A tyrosine in a surface loop, flanked by a leucine and a glycine, was the most distinctive residue of this site on a bacterial protein-tyrosine-phosphatase. Beside the loop ran a helix rich in aspartate and glutamate. The binder was a 73-residue helical minibinder. All structures were computed rather than measured, as was every verdict on whether a mutation strengthened, weakened or preserved binding.

Target sequence: MKKRVLFVCLGNICRSPAAKAIFSKLAADREWAHSLEIDSAGTGGWNVGEPADERMREHAARRGYQVNHRARKFDRNTDFDQFDMIIGMDDENIRRLRSLARNGNDLKKIRRMTEFSRLYGYSSVPDPYYGGEEGFELVMDLLEDALEGLLEVIVKPEFR

Starting binder sequence: QVLSEEEISKLAYELQRSILKGSKNGKKEEAYEYAKKYGFSEEEFEKAYKLAEDRKAGYRFVLDTLRRKYGLR

Predicted complex (target, then binder):
């Protein structure tokens, strides 16, 4: 039985595509790829069809991740049904996802990326789009940490 | 005086990254002056500097050090 995970940020070109790439590689490296279905989407539609941000791809590539995702908009009528966990990066992502939820079952699927953090104490994964190199490195560090934590939790039988 | 856990965590991240940069570009003295601003002794800095390239261990050491200086006890 596959667990289906959707990562969500605003533009779907930085944080959530990186999360998809990192989690996919972690799952593959630990032989969990066949048990997981992993995708990403954006709460905004401005970048639909665009590849991930070149800077995000570069920073991810330095660490061995290939970010191949094309931006798509979150669809409340399909994504809530097709995914078991829908993970927002910051407060605005979570607020928007909650406003799109159709019922209590949808609401239960919405989680925050940093709740799975093991090392860092950030409450959100900040949007790096308007920042410099350090913003993209911060995103990579926060995501690697939180996604390690997510994998440890999601493979446990009681986590459903 | 007292910082929240999140403030300490963010500061620890920034400080560890500064120390790592100093290690990589040979600017140890600049890294020490930055760490000293946040109360690091020379001994604490030398340990952080030695750990800097192990980013998880380096961060944990810097975090624990800042918790002792700025956290609730």
């Amino acid at each position: 039985m596959k667990k289906r995970v959707l990562f969500v940020c605003l533009g779907n070109i930085c944080r959530s595509p990186a999360a998809k790439a990192i989690f996919s590689k972690l799952a593959a490296d630990r032989e969990w790829a066949h048990s997981l279905e992993i995708d990403s989407a954006g709460t905004g539609g401005w970048n639909v069809g665009e590849p991930a941000d070149e800077r995000m791809r570069e920073h991810a590539a330095r660490r061995g991740y290939q970010v191949n995702h094309r931006a798509r908009k979150f669809d409340r009528n399909t994504d809530f049904d097709q995914f078991d966990m829908i993970i927002g990066m910051d407060d605005e992502n979570i607020r928007r996802l909650r406003s799109l939820a159709r019922n209590g079952n949808d609401l239960k699927k919405i989680r925050r990326m940093t709740e799975f953090s093991r090392l860092y104490g950030y409450s959100s994964v900040p949007d790096p789009y308007y920042g410099g190199e350090e913003g993209f490195e911060l995103v990579m560090d926060l995501l690697e940490d939180a996604l390690e934590g997510l994998l440890e939790v999601i493979v446990k039988p009681e986590f459903r | 005086q007292v910082l929240s856990e999140e403030e300490i965590s963010k500061l620890a991240y920034e400080l560890q990254r500064s120390i790592l940069k100093g290690s990589k570009n040979g600017k140890k003295e600049e890294a020490y002056e930055y760490a000293k601003k946040y109360g690091f002794s020379e001994e604490e800095f030398e340990k952080a500097y030695k750990l800097a390239e192990d980013r998880k261990a380096g961060y944990r050491f810097v975090l624990d050090t800042l918790r002792r200086k700025y956290g609730l006890r």

The binder's first and fourth helices faced the target's loop, Leu119 to Ser123 with Tyr120 among them, and the acidic helix carrying Glu134, Glu137 and Asp141. Each variant was built on and compared with the baseline, the best design up to that point. Mutations were carried forward only when a variant became the baseline.

The first variant combined Y13H and R17M. The binder's Tyr13 had packed against the target's Tyr120, Leu138 and Asp141 and hydrogen-bonded to Asp141, while its Arg17 had formed a salt bridge with Glu134. With these mutations, affinity was predicted to decrease. His13 kept the hydrogen bond but no longer packed against Asp141, and Met17 lay against Glu137. The smaller ring may have filled the space less well, though the two effects could not be separated.

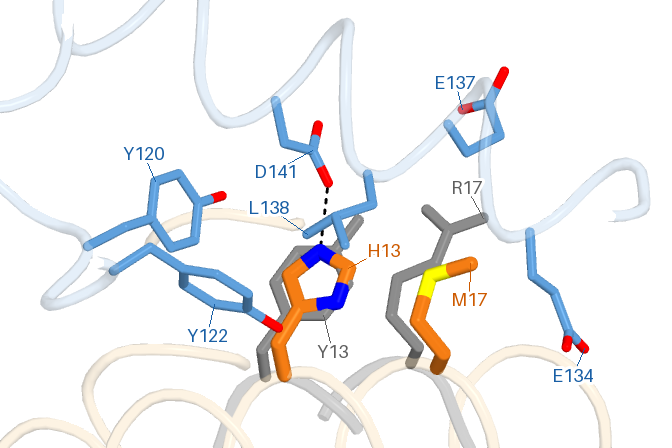
Y13H and R17M near the target's Tyr120, Glu134, Glu137, Leu138 and Asp141, with old side chains in gray, new ones in orange and target residues in blue. These views use one predicted model apiece and draw its polar contacts as dashes; the text follows the consensus of the predictions, so the two can differ.

E6L was paired with Y59L. The binder's Glu6 had made hydrogen bonds to the target's Ser123, including its backbone, and Tyr59 had rested on Leu119 and Tyr120. Of the two designs, the baseline was by far the better predicted binder. The variant could not be placed reliably on the target. A leucine side chain offers neither hydrogen bonds nor a broad aromatic face, and either loss could have mattered.

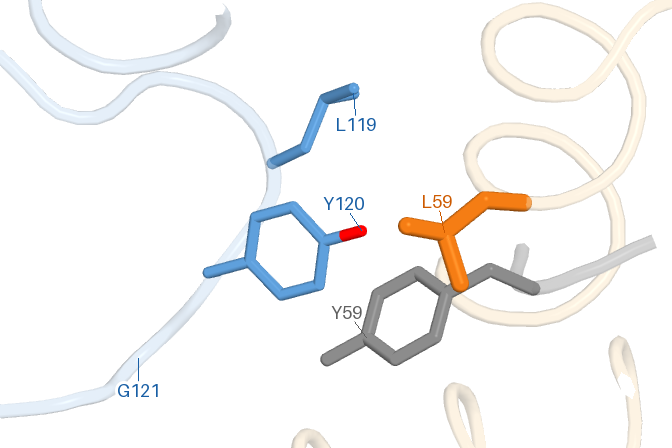
Y59L beside the target's Leu119, Tyr120 and Gly121.

Y13L and Y59R replaced both binder tyrosines that touched the target's Tyr120. Computed binding showed a large loss relative to the baseline. No dependable pose emerged, perhaps because the loop's hydrophobic surface had lost its aromatic cover from both sides.

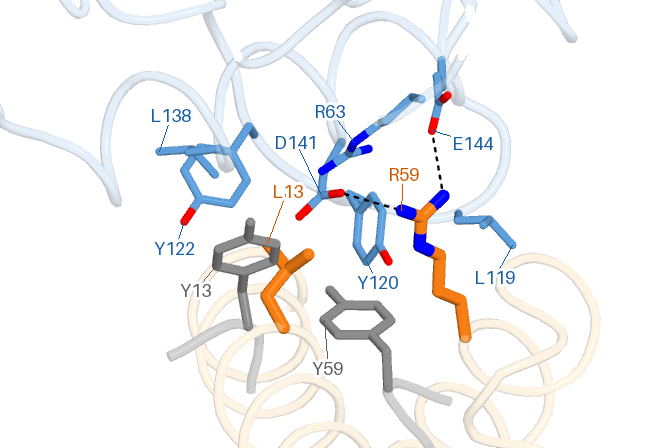
Y13L and Y59R with the target's Leu119, Tyr120, Leu138 and Asp141.

Another variant joined E6D to Y13L, altering the binder's hydrogen-bond partners for the target's Ser123 and Asp141. The model suggested that this left affinity far lower than before, and it gave no trustworthy complex. Aspartate keeps glutamate's charge with less reach, and leucine has no polar group, so both links may have failed.

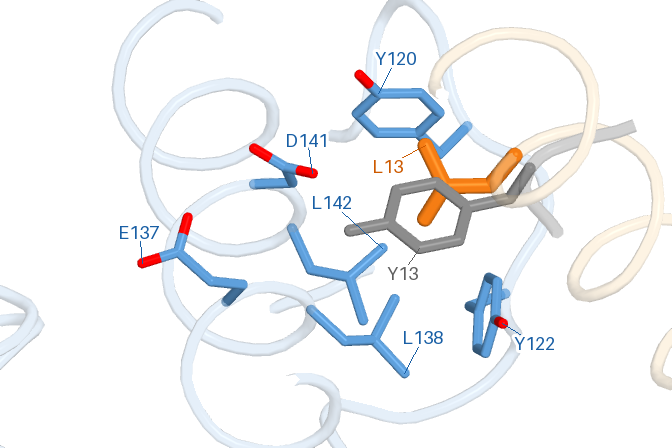
Y13L among the target's Tyr120, Tyr122, Leu138 and Asp141.

E6N and S9M changed the binder's Glu6, bonded to the target's Ser123, and Ser9, which sat against Gly121. The pair seemed, by prediction, to diminish affinity sharply. The binder shifted, with Asn6 now on Gly121 and Met9 on Leu119 and Tyr120, and its Lys21 lost a salt bridge to Glu134. Methionine may have been too bulky for so close an approach to the loop, although the lost Ser123 bonds could also have been responsible.

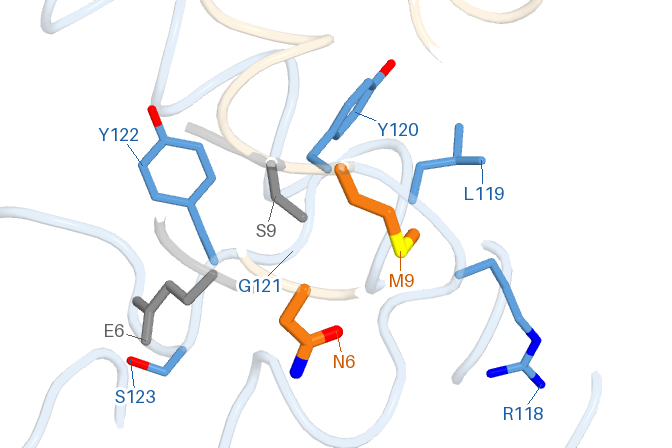
E6N and S9M along the target's loop from Arg118 to Ser123.

K10Y replaced a binder lysine that lay against the target's Tyr122. The variant lost much of its predicted affinity and had no convincing pose. A rigid ring probably could not fit where the slender, flexible lysine had.

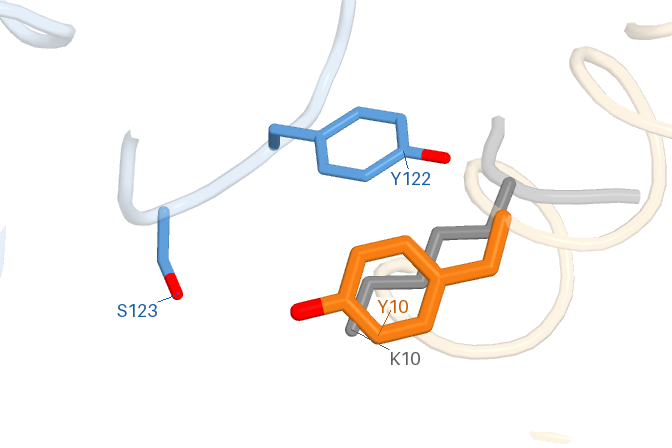
K10Y next to the target's Tyr122 and Ser123.

R17Q and K56E removed positive charges from the binder's Arg17, paired with the target's Glu134, and Lys56, packed on Leu119. Affinity was expected to stay about the same. Gln17 only grazed Asp141, while Glu56 still packed on Leu119. Apparently the Arg17 salt bridge was dispensable, and either side chain at position 56 could supply the carbons that met the leucine. The baseline was kept.

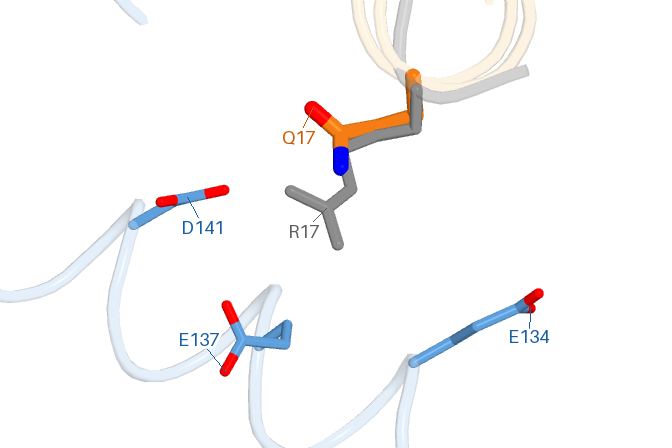
R17Q facing the target's Glu134, Glu137 and Asp141.

K56Y and Y59W enlarged two binder residues that touched the target's Leu119, the second also touching Tyr120. Between this variant and the baseline, the prediction strongly favored the baseline. No reliable arrangement was found. One or both larger rings may have crowded the loop.

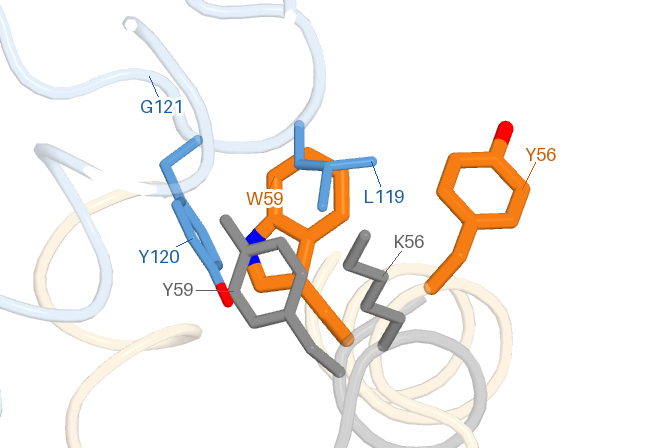
K56Y and Y59W by the target's Leu119, Tyr120 and Gly121.

E5R reversed the charge of a binder residue with no lasting target contact. The computed result for binding was rough parity with the baseline. Arg5 also stayed clear of the target, which probably explained the indifference, although the binder's Lys56 now lay near the target's like-charged Arg118. The mutation was not retained.

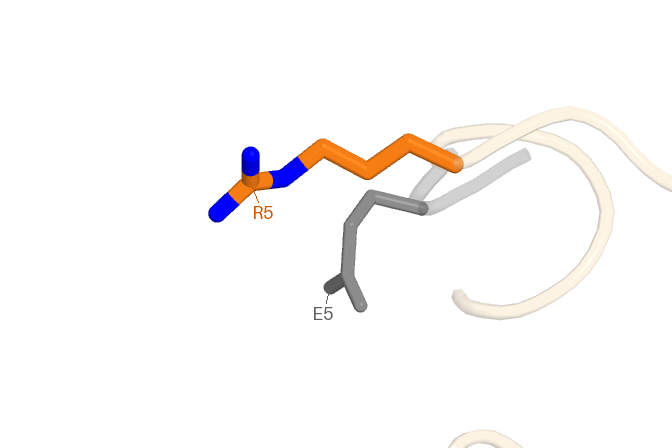
E5R, with no target residue close enough to be drawn.

Y13F and R17K took the hydroxyl from the binder's Tyr13, hydrogen-bonded to the target's Asp141, and shortened Arg17, the partner of Glu134. The model put affinity far lower than before and could not settle on a pose. Since position 17 had already tolerated glutamine, the missing hydroxyl was the likelier cause, though it was not tested alone.

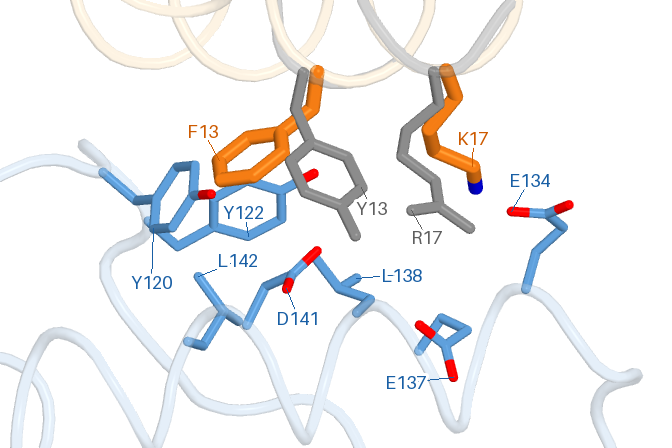
Y13F and R17K laid onto the earlier design's pose, near the target's Tyr120, Glu134 and Asp141.

K10R and R60I altered the binder's Lys10, on the target's Tyr122, and Arg60, on Leu119. Together they appeared to diminish computed affinity. Arg10 and Ile60 each kept the same partner, so the contacts did not explain the decline.

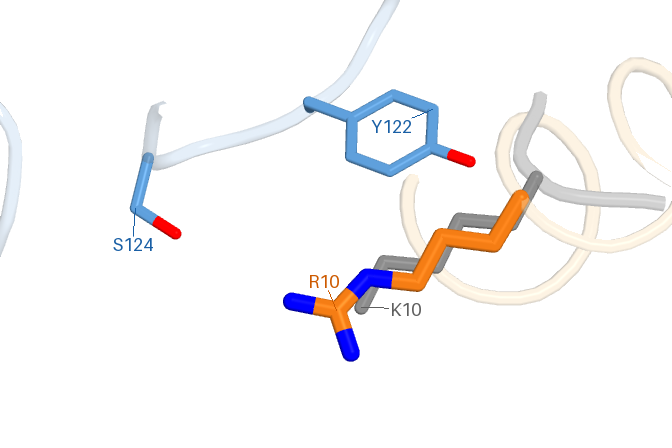
K10R beside the target's Tyr122 and Ser124.

S9G and K21M changed the binder's Ser9, against the target's Gly121, and Lys21, salt-bridged to Glu134. This variant was predicted to lose a great deal of affinity. Neither new residue held a steady contact, and the binder's Glu6 lost its bond to the Ser123 backbone. Glycine may have loosened the helix, or the missing salt bridge may have let it drift.

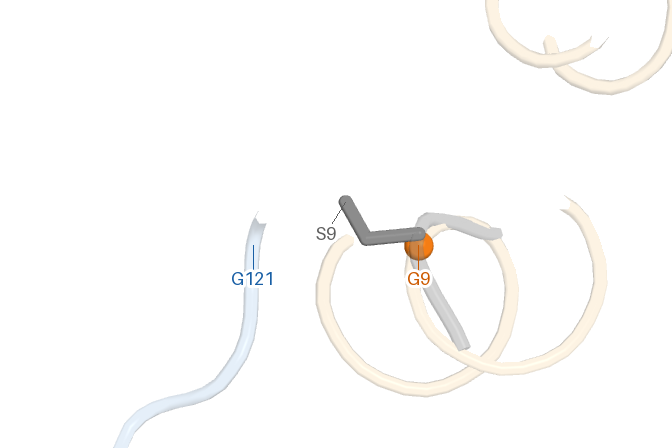
S9G opposite the target's Gly121.

K56R was combined with F61I. The binder's Lys56 had packed on the target's Leu119, whereas Phe61 had no regular contact. With this pair, predicted affinity increased. Arg56 kept the packing and formed a salt bridge with Glu148, despite lying near the positive Arg118, while Ile61 stayed off the target. Arginine's longer reach was a plausible explanation, but an indirect contribution from Ile61 could not be excluded. The variant became the baseline, carrying both mutations forward.

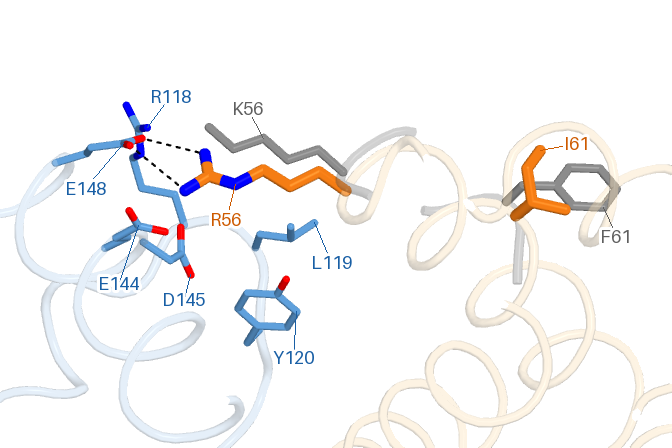
K56R and F61I, with the target's Arg118, Leu119 and Glu148.

E6K reversed the charge of the binder glutamate that packed on the target's Ser123 and hydrogen-bonded to it, backbone included. Of the two designs, the baseline was modelled as much the stronger binder. Lys6 kept a hydrogen bond to Ser123 but lost the backbone bond and the packing, and a new bond from the binder's Ser9 to the Gly121 backbone did not compensate. A carboxylate can accept a hydrogen bond from a backbone NH and lysine cannot, which probably mattered here.

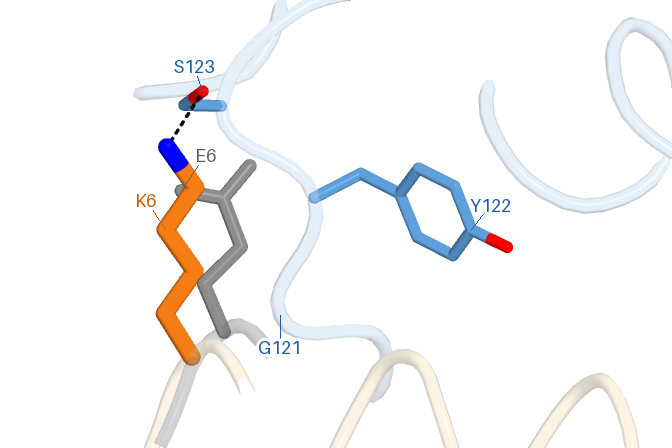
E6K near the target's Gly121, Tyr122 and Ser123.

Y13H was then tried alone, replacing the binder tyrosine set against the target's Tyr120, Leu138 and Asp141. The predicted result was a loss of binding relative to the baseline. His13 kept all those partners and the Asp141 hydrogen bond. The binder also gained a bond from Ser9 to the Gly121 backbone and a salt bridge from Arg17 to Glu137. The contacts thus gave no clear reason, though a smaller, more polar ring may have buried less hydrophobic surface.

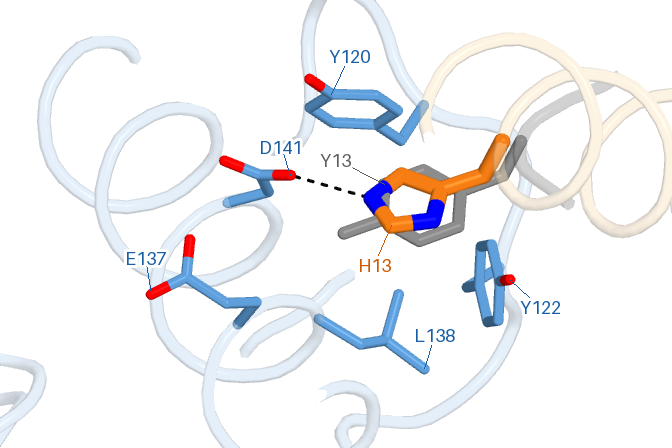
Y13H among the target's Tyr120, Leu138 and Asp141.

R17E made an acid of the binder arginine paired with the target's Glu134. The model left affinity roughly where it was. Glu17 lost the salt bridge and sat near the like-charged Asp141, so charge at this position seemed to count for little, perhaps because water screened it. The baseline stood.

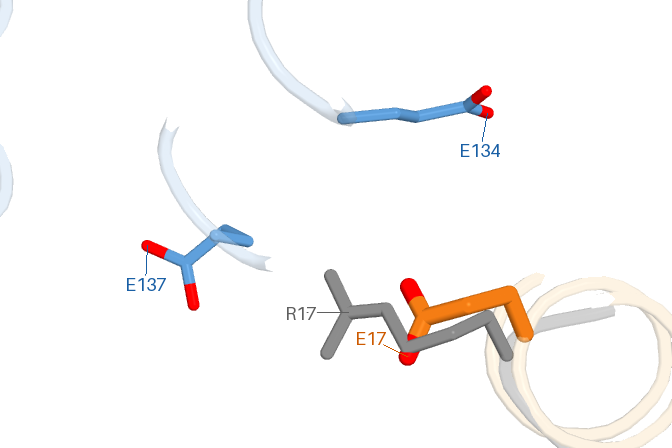
R17E facing the target's Glu134 and Glu137.

R60S shortened a binder arginine that by now only brushed the target's Leu119. It seemed to cut predicted affinity severely, leaving no credible pose. So slight a contact did not account for this. Serine's weaker preference for helices was one possible cause.

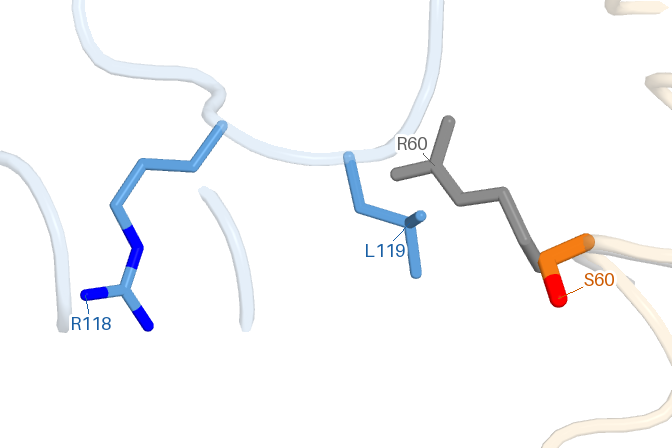
R60S laid onto the earlier design's pose, near the target's Arg118 and Leu119.

R55I replaced a binder arginine close to the target's Arg63. Its salt bridge, originally with Asp141, was with Glu137 in this baseline. The variant lost affinity in the prediction. Ile55 made only glancing contact with Tyr120, and the binder's Arg56 lost its bridge to Glu148. Its Arg17 now paired with Glu137 and Asp141 but also approached Arg63. Arg55's pairing with the acidic helix was apparently worth the nearby like charge.

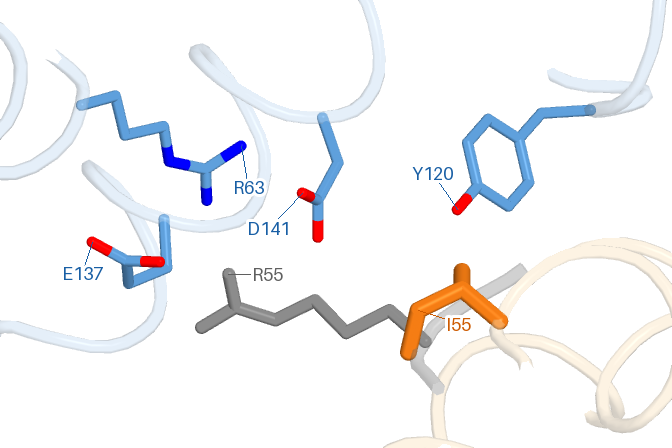
R55I with the target's Arg63, Tyr120, Glu137 and Asp141.

Y13W exchanged the binder tyrosine that packed on the target's Tyr120, Leu138 and Asp141 and hydrogen-bonded to the aspartate. With this mutation, affinity was predicted to increase. Trp13 packed against Tyr120, Tyr122, Glu134, Glu137 and Leu138 and kept the Asp141 hydrogen bond, presumably through its ring NH. The binder's Glu6 also gained contact with Tyr122, and its Arg17 a salt bridge with Glu137. The indole probably succeeded by combining a broader face with a hydrogen-bond donor. This variant became the baseline.

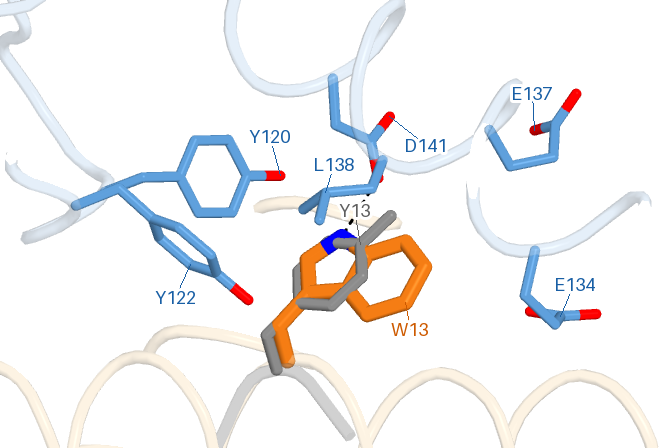
Y13W among the target's Tyr120, Tyr122, Glu134, Glu137, Leu138 and Asp141.

The best design overall carried Y13W, K56R and F61I. It was predicted to bind far better than the starting design, and its interface was modelled with confidence.

Final binder sequence: QVLSEEEISKLAWELQRSILKGSKNGKKEEAYEYAKKYGFSEEEFEKAYKLAEDRRAGYRIVLDTLRRKYGLR

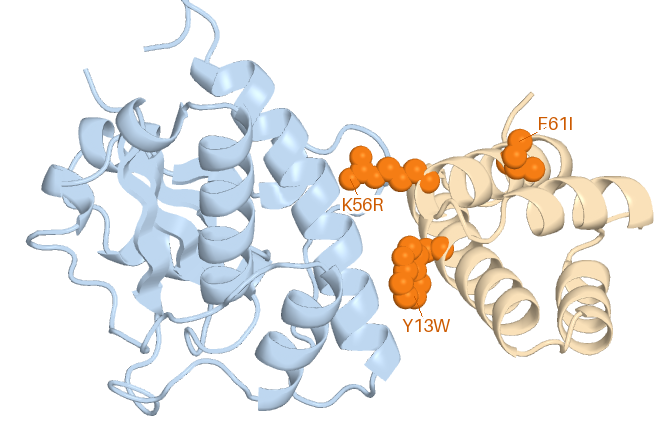
The final complex, with the target in pale blue, the binder in pale orange and side chains that differ from the start as orange spheres.

The predictions favored a large aromatic hydrogen-bond donor at binder position 13, covering the target's Tyr120 and Leu138 and reaching Asp141. Tryptophan did best, followed by tyrosine and then histidine. Along the target's loop, they favored the binder's Glu6 for Ser123, a small serine at position 9 against Gly121, a flexible Lys10 on Tyr122, and Tyr59 on Leu119 and Tyr120, although positions 9 and 59 were only changed alongside others. Arginine suited binder positions 55 and 56, where it reached the acidic helix, with the gain at 56 seen only together with F61I. Arg60 was worth keeping despite its minimal contact, as perhaps was Lys21, whereas positions 5 and 17 tolerated charge reversal.

The changes to avoid, by these predictions, were lysine at binder position 6, tyrosine at 10, isoleucine at 55 and serine at 60. Paired mutations also cast suspicion on leucine or phenylalanine at 13 and on extra bulk against the loop at 9, 56 and 59.